# Fitting a minibinder to a charged and aromatic surface

Arginine and tryptophan make different demands on a binding partner. Arginine needs water or a polar partner for its charge, while tryptophan offers a broad ring to be shielded from water. This site, on a sigma factor from Micromonospora, presents both, and a helical minibinder of 67 residues must accommodate them together. All structures and binding effects described here are computed; none are measured.

Target sequence, possibly a single domain: MIDEYDFDRCYEVYYPRLVQLAYTSTGDPASAHAIAQTAFREAWRHWNLLSAADPIGWLRQRVVSLSAARHGSPDATRPAPGLDPRPPLTAAQLRNQARHGFAAWLPAWWRRPRID

Starting binder: SEESLRKLKADAEETRRNIAAIEEALERGDLSEEQRREAEIMLRENQSALPDLQQLIERAEAKIRAA

Modelled complex:
Amino acid sequence: MIDEYDFDRCYEVYYPRLVQLAYTSTGDPASAHAIAQTAFREAWRHWNLLSAADPIGWLRQRVVSLSAARHGSPDATRPAPGLDPRPPLTAAQLRNQARHGFAAWLPAWWRRPRID
Amino acid sequence: SEESLRKLKADAEETRRNIAAIEEALERGDLSEEQRREAEIMLRENQSALPDLQQLIERAEAKIRAA
Repeated sequence: MIDEYDFDRCYEVYYPRLVQLAYTSTGDPASAHAIAQTAFREAWRHWNLLSAADPIGWLRQRVVSLSAARHGSPDATRPAPGLDPRPPLTAAQLRNQARHGFAAWLPAWWRRPRID
Repeated sequence: SEESLRKLKADAEETRRNIAAIEEALERGDLSEEQRREAEIMLRENQSALPDLQQLIERAEAKIRAA
């Protein structure tokens, strides 16, 4: 209960800053939100360890790593819409997504058997 | 705690499985251009998670030793 409160507060306060950081690197609002949401899901899964040290520093480093994974794929051919930095999910919704591990990172077409 | 360590190790194992599956899919070459691009991003994202998970595992192991 106290861990959920501390996490939810951190998410509400820092999500806009982290999505802005991702947007600086990606230039794409959808990518920036995907990156920030992934970083926070990972942080929740391991919040006990992260909250005892520097969870914001960890989150920032993770956003940088995830943004680099998308490096070389900027959409420079089209002006990006302005970034709405508000989180698209509530903290509770994001925590629920995180309880299923990393399998939720894969798109629906992934691992689909081919039918010949 | 022991539970935290077990969860971290399970996540690292899942990440390694994801990497292997993505590499296999990319080698088969049966993905569309959009699917291949998405798979390459996912590969790099999963690869970047392993060092962070390993650091958390080491932190959890140290905490157990100190207890």

In the starting model, the binder's first helix places Lys7, Leu8 and Asp11 around target Arg45 and His46. Its second helix runs past target Arg62, Leu66 and Arg70, and residues on either side of the connecting loop cover target Trp109 and Trp110. Each variant edits the working design, the best binder so far, and is compared with it.

## 1. Arg28Gln/Leu53Phe

Arg28Gln/Leu53Phe is predicted to make the binder hold the target less well. Binder Arg28 sits near the like charge of target Arg114, and Leu53 rests against target His46 and Phe102. Removing a repulsion should help, so suspicion falls on the bulkier phenylalanine, but the variant has no reliable bound structure to confirm this.

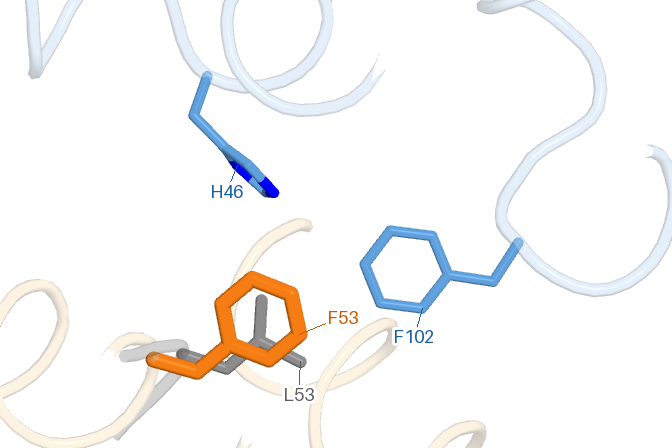
Leu53Phe beside target His46 and Phe102, with the old side chain gray, the new one orange and target residues blue. The close-ups each come from a single predicted structure, whose polar contacts are dashed; only those that persist from model to model count as bonds in the text.

## 2. Asp30Gln/Ile41Arg/Met42Ile

The modelled interaction of Asp30Gln/Ile41Arg/Met42Ile loses strength against the working design. The edits remove the binder's salt bridge to target Arg114, put a positive charge where Ile41 meets target Arg70, and reshape the side chain covering target Leu106, Pro107 and Trp110. Any could contribute, and the new placement is uncertain.

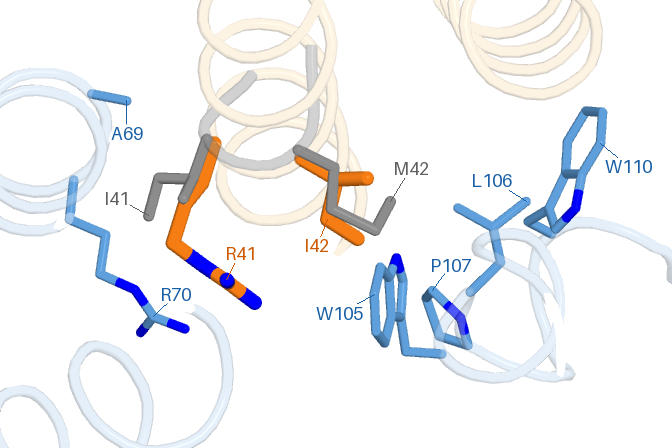
Met42Ile and Ile41Arg near target Arg70, Leu106, Pro107 and Trp110.

## 3. Ala21Gly/Glu27Ala/Met42Pro

For Ala21Gly/Glu27Ala/Met42Pro, the prediction is no real difference in affinity, so the working design stays. Binder position 21 loses target Trp110, Pro42 keeps only target Leu106, and position 27 has no lasting contact either way. Binder Ala39 now meets Trp110, perhaps compensating, although such tolerance is surprising for two residues that usually destabilize helices.

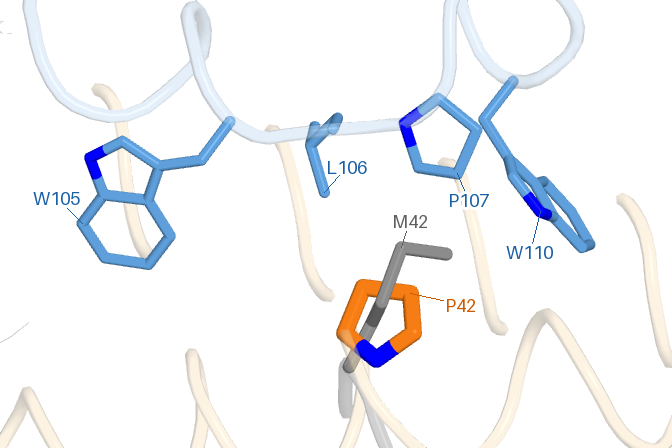
Met42Pro near target Leu106, Pro107 and Trp110.

## 4. Asp11Arg/Ser48Gln

Were the binder to take on Asp11Arg/Ser48Gln, the expected result would be a large loss of binding. Its Asp11 forms a salt bridge with target Arg45 and a hydrogen bond with target His46, while Ser48 hydrogen-bonds to target Arg62. No dependable complex emerges, plausibly because charge reversal turns attraction into repulsion.

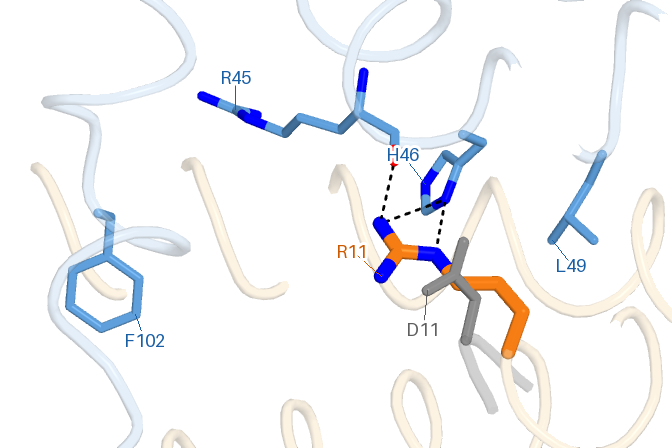
Asp11Arg beside target Arg45, His46 and Phe102.

## 5. Leu31Ala/Glu45Met

Leu31Ala/Glu45Met makes predicted binding worse. Binder Leu31 only grazes target Trp109, whereas Glu45 lies against target Leu66 and pairs with target Arg70. Methionine can supply packing but no charge, a possible explanation that the poorly defined complex cannot settle.

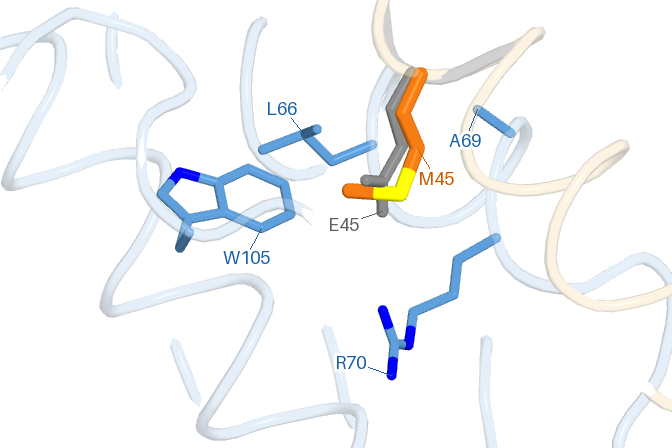
Glu45Met near target Leu66 and Arg70.

## 6. Arg17Trp/Asn18Glu/Glu45Trp

With Arg17Trp/Asn18Glu/Glu45Trp, the computed interaction falls far below that of the working design. Binder Arg17 and Asn18 have little contact to lose, but replacing Glu45 again removes the partner of target Arg70. That loss and the added bulk may both matter, though the new contacts are unresolved.

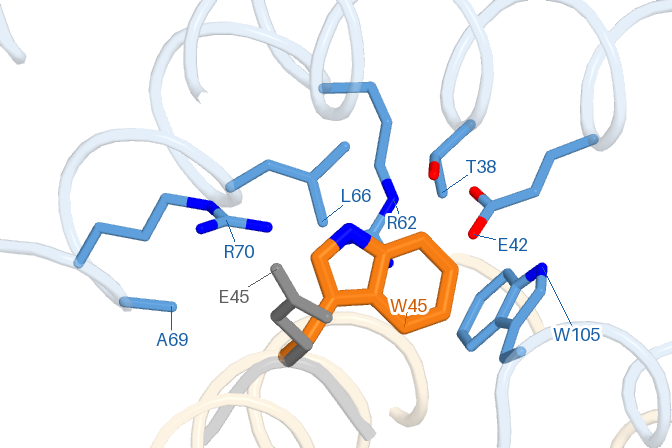
Glu45Trp, overlaid on the earlier pose, near target Arg62, Leu66 and Arg70.

## 7. Lys7Leu/Glu38Gln/Asn46Arg

The prediction for Lys7Leu/Glu38Gln/Asn46Arg is a gain in affinity, and all three edits enter the working design. Binder Leu7 gives up lysine's hydrogen bond to the backbone of target Arg45 but lies against both Arg45 and neighbouring His46. Gln38 keeps a hydrogen bond to target Trp109 while losing its packing there.

Binder Arg46 replaces an unengaged asparagine and forms a salt bridge with target Glu42. The new contacts apparently outweigh its proximity to target Arg62 and the loosening of binder Glu14 from target Phe102 and Ala103, but no single edit can claim the gain.

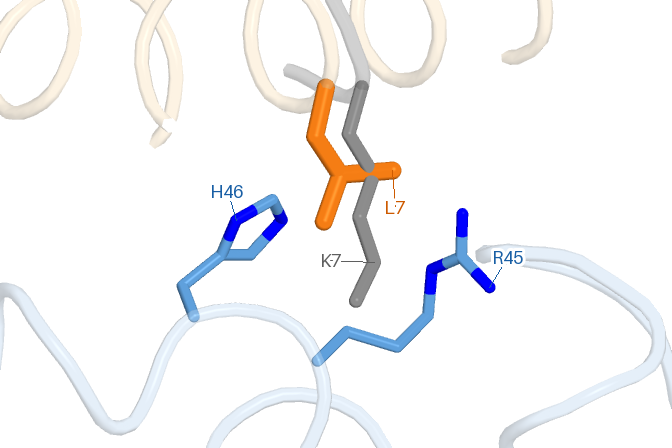
Lys7Leu beside target Arg45 and His46.

## 8. Leu7Tyr/Met42Trp/Ser48Tyr

Adopting Leu7Tyr/Met42Trp/Ser48Tyr would bring a steep drop in predicted binding. Large rings replace binder side chains already touching the target: Leu7 at Arg45 and His46, Met42 at Pro107 and Trp110, and Ser48 at Arg62. Crowding is a reasonable inference, although the variant cannot be placed with confidence.

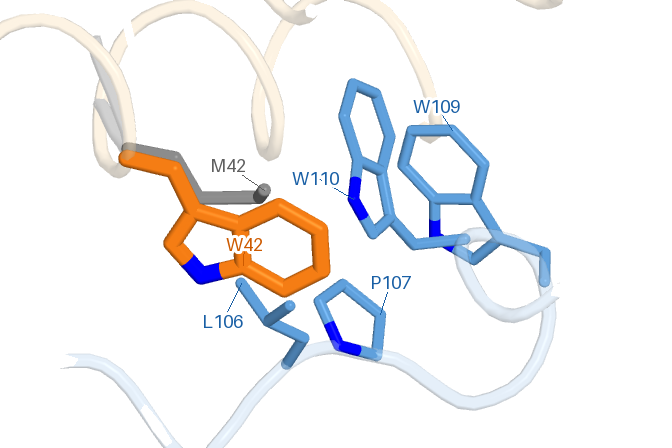
Met42Trp, overlaid on the earlier pose, near target Pro107, Trp109 and Trp110.

## 9. Leu8His/Met42Ile

Leu8His/Met42Ile is expected to make the design bind far worse. Binder Leu8 covers target His46 and Leu49, where a more polar ring may fit poorly. Isoleucine may also fail to match the fit of Met42 against target Pro107 and Trp110. Without a trustworthy complex, both remain guesses.

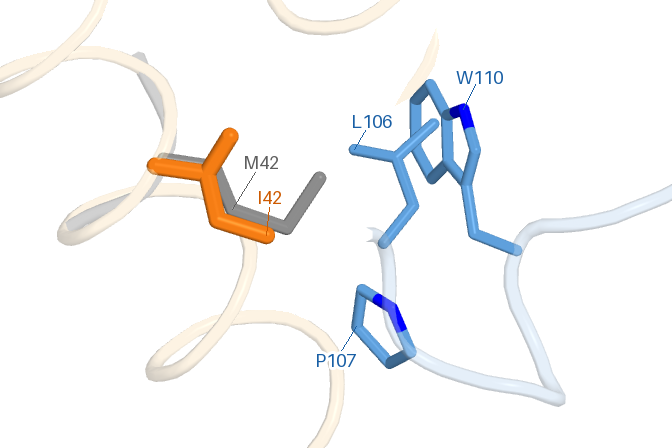
Met42Ile, overlaid on the earlier pose, near target Leu106, Pro107 and Trp110.

## 10. Leu7Asp/Leu8His/Arg46Asn

The Leu7Asp/Leu8His/Arg46Asn variant loses much of the working design's modelled binding strength. It replaces both leucines beside target His46 with polar residues and removes the salt bridge to target Glu42. Giving up packing and charge pairing together may explain why it finds no clear binding position.

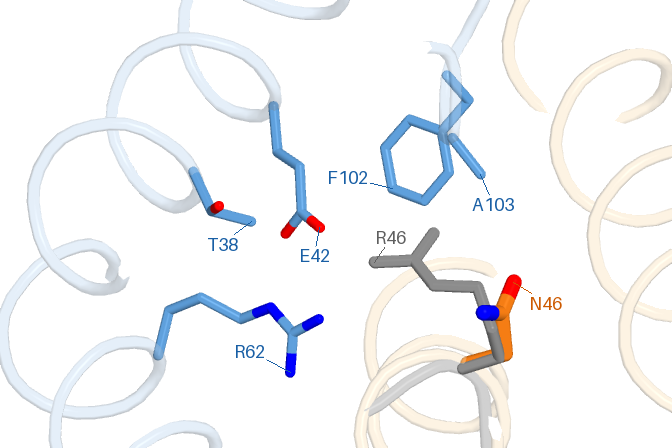
Arg46Asn, overlaid on the earlier pose, near target Glu42, Arg62 and Phe102.

## 11. Asp11Asn/Ile22Val

For Asp11Asn/Ile22Val, the forecast is a large loss in affinity. Asparagine keeps aspartate's size but lacks the charge that pairs with target Arg45, and valine shortens the side chain touching target Trp110. The bound arrangement becomes uncertain, suggesting that even conservative edits can remove something important.

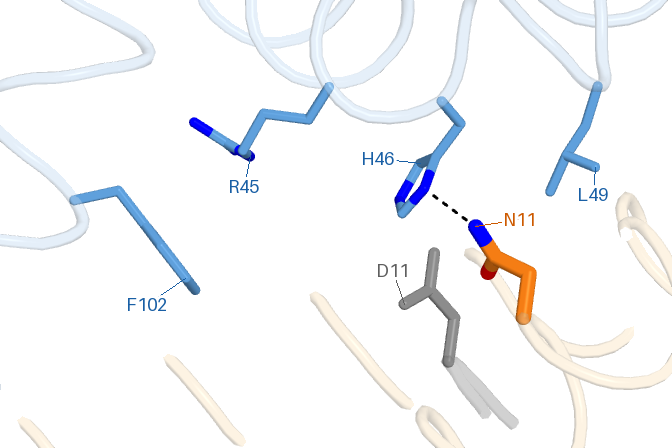
Asp11Asn beside target Arg45, His46 and Phe102.

## 12. Leu53Val/Leu56Lys

Were the binder to carry Leu53Val/Leu56Lys, computed binding would fall sharply. Together these leucines cover target His46, Leu50 and Phe102. Valine has less reach and lysine brings charge to a largely nonpolar patch, so both may spoil the packing, though no reliable structure shows how.

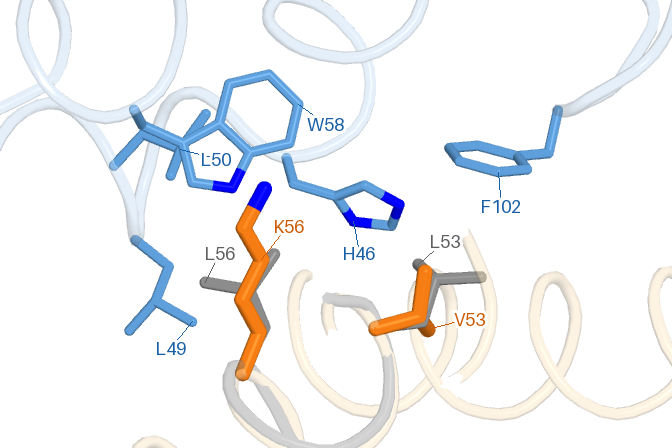
Leu56Lys and Leu53Val, overlaid on the earlier pose, near target His46, Leu50 and Phe102.

## 13. Leu8Tyr/Leu31Phe

Leu8Tyr/Leu31Phe makes predicted binding much worse. In the working design, Leu8 meets target His46 and Leu49, and loop residue Leu31 rests on target Trp109. Flat, larger rings may not fit where leucine does, but the variant's own contacts remain undetermined.

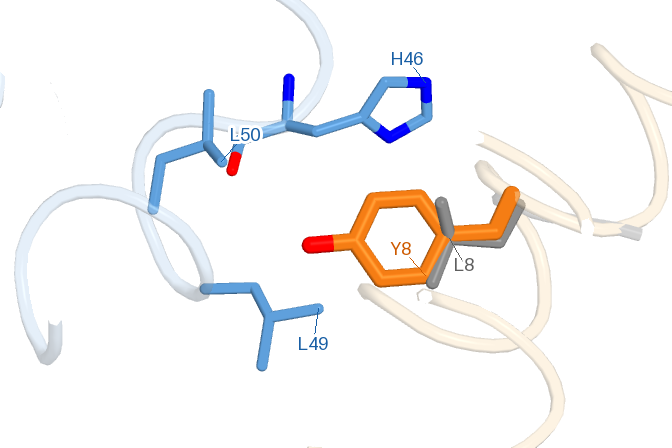
Leu8Tyr, overlaid on the earlier pose, near target His46, Leu49 and Leu50.

## 14. Asp11Tyr/Leu53Tyr

The interaction computed for Asp11Tyr/Leu53Tyr is far weaker than the working design's. Both binder positions adjoin target His46 and Phe102, so two tyrosines may compete for room, and the salt bridge to target Arg45 is forfeited. As with the earlier replacements of Asp11, no convincing complex results.

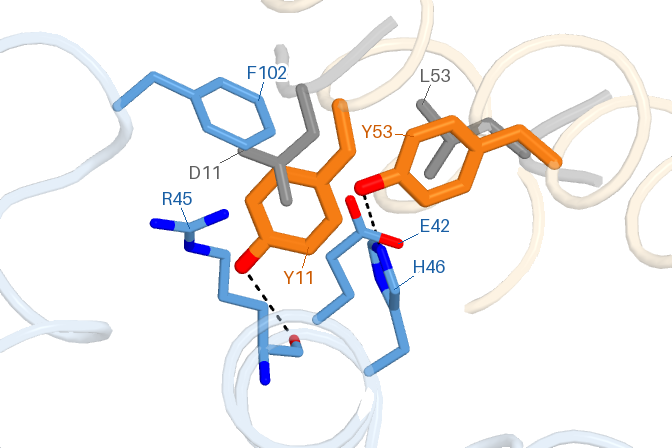
Asp11Tyr and Leu53Tyr near target Arg45, His46 and Phe102.

## 15. Ala21Glu/Gln38Glu

The expectation for Ala21Glu/Gln38Glu is a gain in affinity, and both edits are carried forward. Binder Glu21 touches target Trp110, as alanine does. Restored Glu38 keeps the hydrogen bond to target Trp109 and regains its packing, while binder Asn18 replaces Asp11 against target Phe102. Better coverage of Trp109 may explain the gain, a reminder that an edit inherited from an improved variant need not itself be helpful.

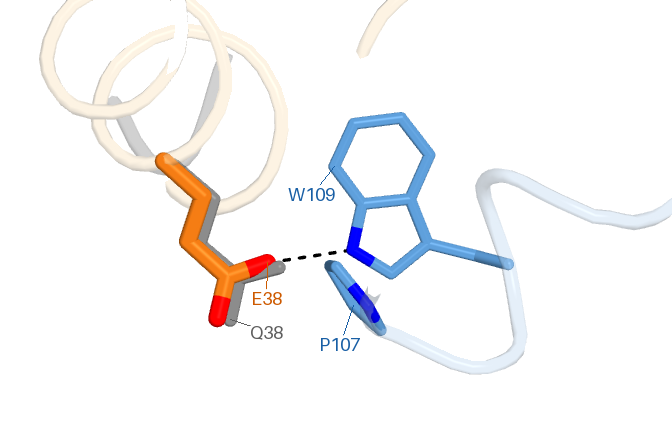
Gln38Glu beside target Pro107 and Trp109.

## 16. Glu14Gln/Arg46Lys

Glu14Gln/Arg46Lys is predicted to make the design bind far worse. Binder position 14 has only light contacts before and after. Lys46, however, loses arginine's salt bridge to target Glu42 and merely brushes target Phe102, on which binder Asn18 also stops packing. Positive charge alone seems insufficient: arginine's reach and flat guanidinium group may let it serve both partners.

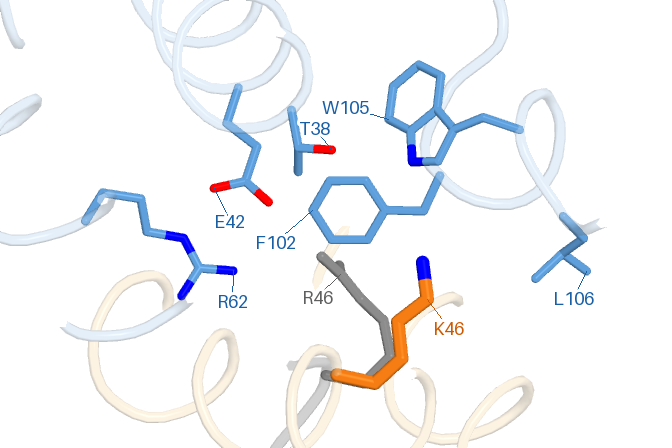
Arg46Lys near target Glu42, Arg62 and Phe102.

## 17. Glu45Asp/Asp52Phe

The modelled interaction of Glu45Asp/Asp52Phe gains greatly in strength, and this variant becomes the working design. Binder Asp45 preserves glutamate's contacts with target Arg62, Leu66 and Arg70, including the salt bridge. Where Asp52 hardly reaches the target, Phe52 packs against its Trp58, Gln61, Arg62 and Ser65.

Binder Leu56 also gains target Trp58, and Glu14 and Leu31 gain packing, though Arg44 loses a hydrogen bond to the target backbone. Burial of the new ring is the likeliest explanation, but the two edits are not tested separately.

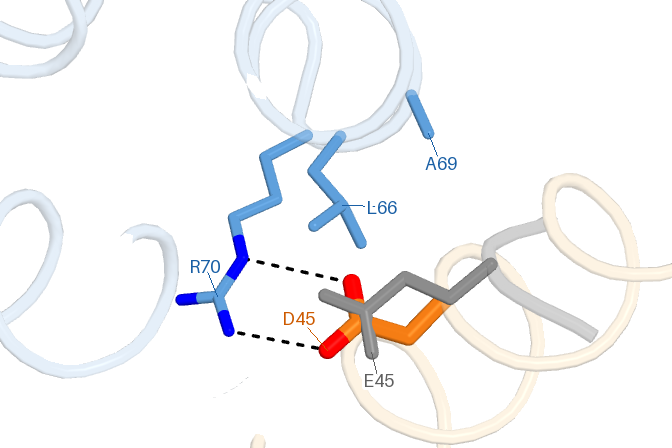
Glu45Asp beside target Leu66, Ala69 and Arg70.

## 18. Asn18Arg/Gln35Met/Phe52Asn

Taking on Asn18Arg/Gln35Met/Phe52Asn would cost the binder much of its predicted affinity. Arg18 gains contact with target Leu106 and Met35 stays on target Trp109, but Asn52 retains only target Trp58 among the ring's partners. That shrunken patch is the most evident candidate for the loss.

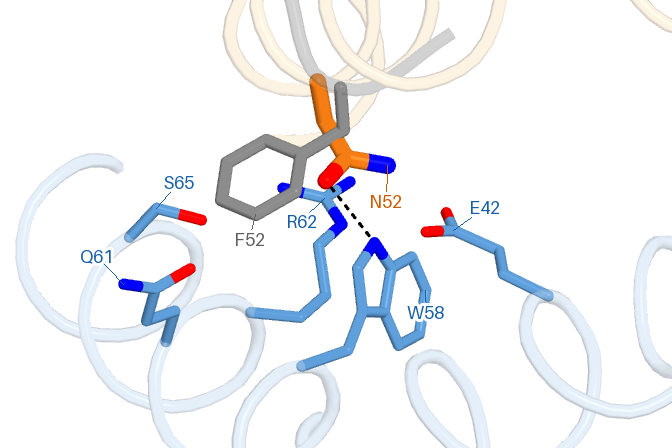
Phe52Asn near target Trp58, Gln61, Arg62 and Ser65.

## 19. Leu7Glu/Phe52Ser/Lys63Arg

For Leu7Glu/Phe52Ser/Lys63Arg, the prediction is a loss in affinity. Binder Glu7 only skims target Arg45, Ser52 scarcely reaches target Trp58 and Arg62, and position 63 stays peripheral. The backbone hydrogen bond from binder Asp45 to target Arg62 also disappears. Reduced packing fits the decline, but the contacts do not explain why it is milder than in the preceding variant.

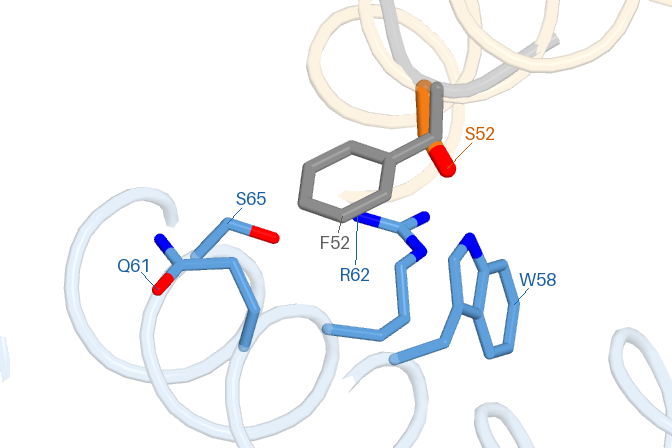
Phe52Ser near target Trp58, Gln61, Arg62 and Ser65.

## What this target wants from a binder

The best design is variant 17, predicted to bind far better than the start. It carries Lys7Leu/Ala21Glu/Glu45Asp/Asn46Arg/Asp52Phe, with position 38 back at glutamate.

Final binder: SEESLRLLKADAEETRRNIAEIEEALERGDLSEEQRREAEIMLRDRQSALPFLQQLIERAEAKIRAA

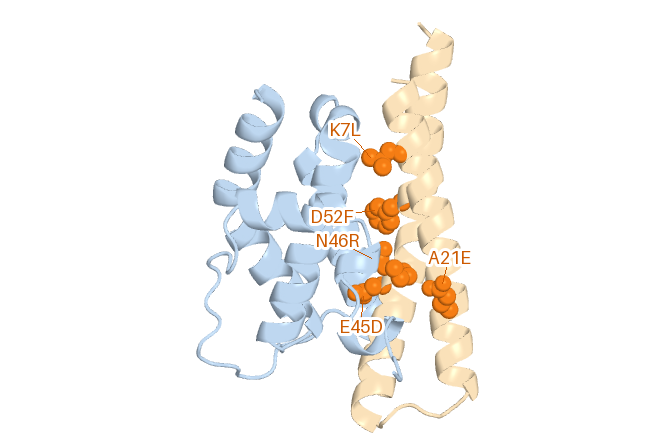
The final complex, with the target pale blue, the binder pale orange and side chains that differ from the start as orange spheres.

The predictions favor precisely placed charges on the binder: aspartate at 11 for target Arg45 and His46, either acidic residue at 45 for target Arg70, and arginine at 46 for target Glu42 and Phe102.

Around these they favor close packing. Binder Phe52 covers the patch beside target Trp58, leucines at 7, 8, 53 and 56 surround target His46, and Glu38 both rests on and hydrogen-bonds to target Trp109. Binder Ile22 and Met42 cover target Trp110, although one variant tolerates proline at 42.

The predictions disfavor neutralizing or reversing the paired charges, substituting lysine for Arg46, making the leucines polar, and shrinking Phe52 to a small polar residue. Aromatic bulk appears useful where it fills a scarcely used patch and costly where side chains already fit. Because every variant combines edits, each of these preferences remains an inference.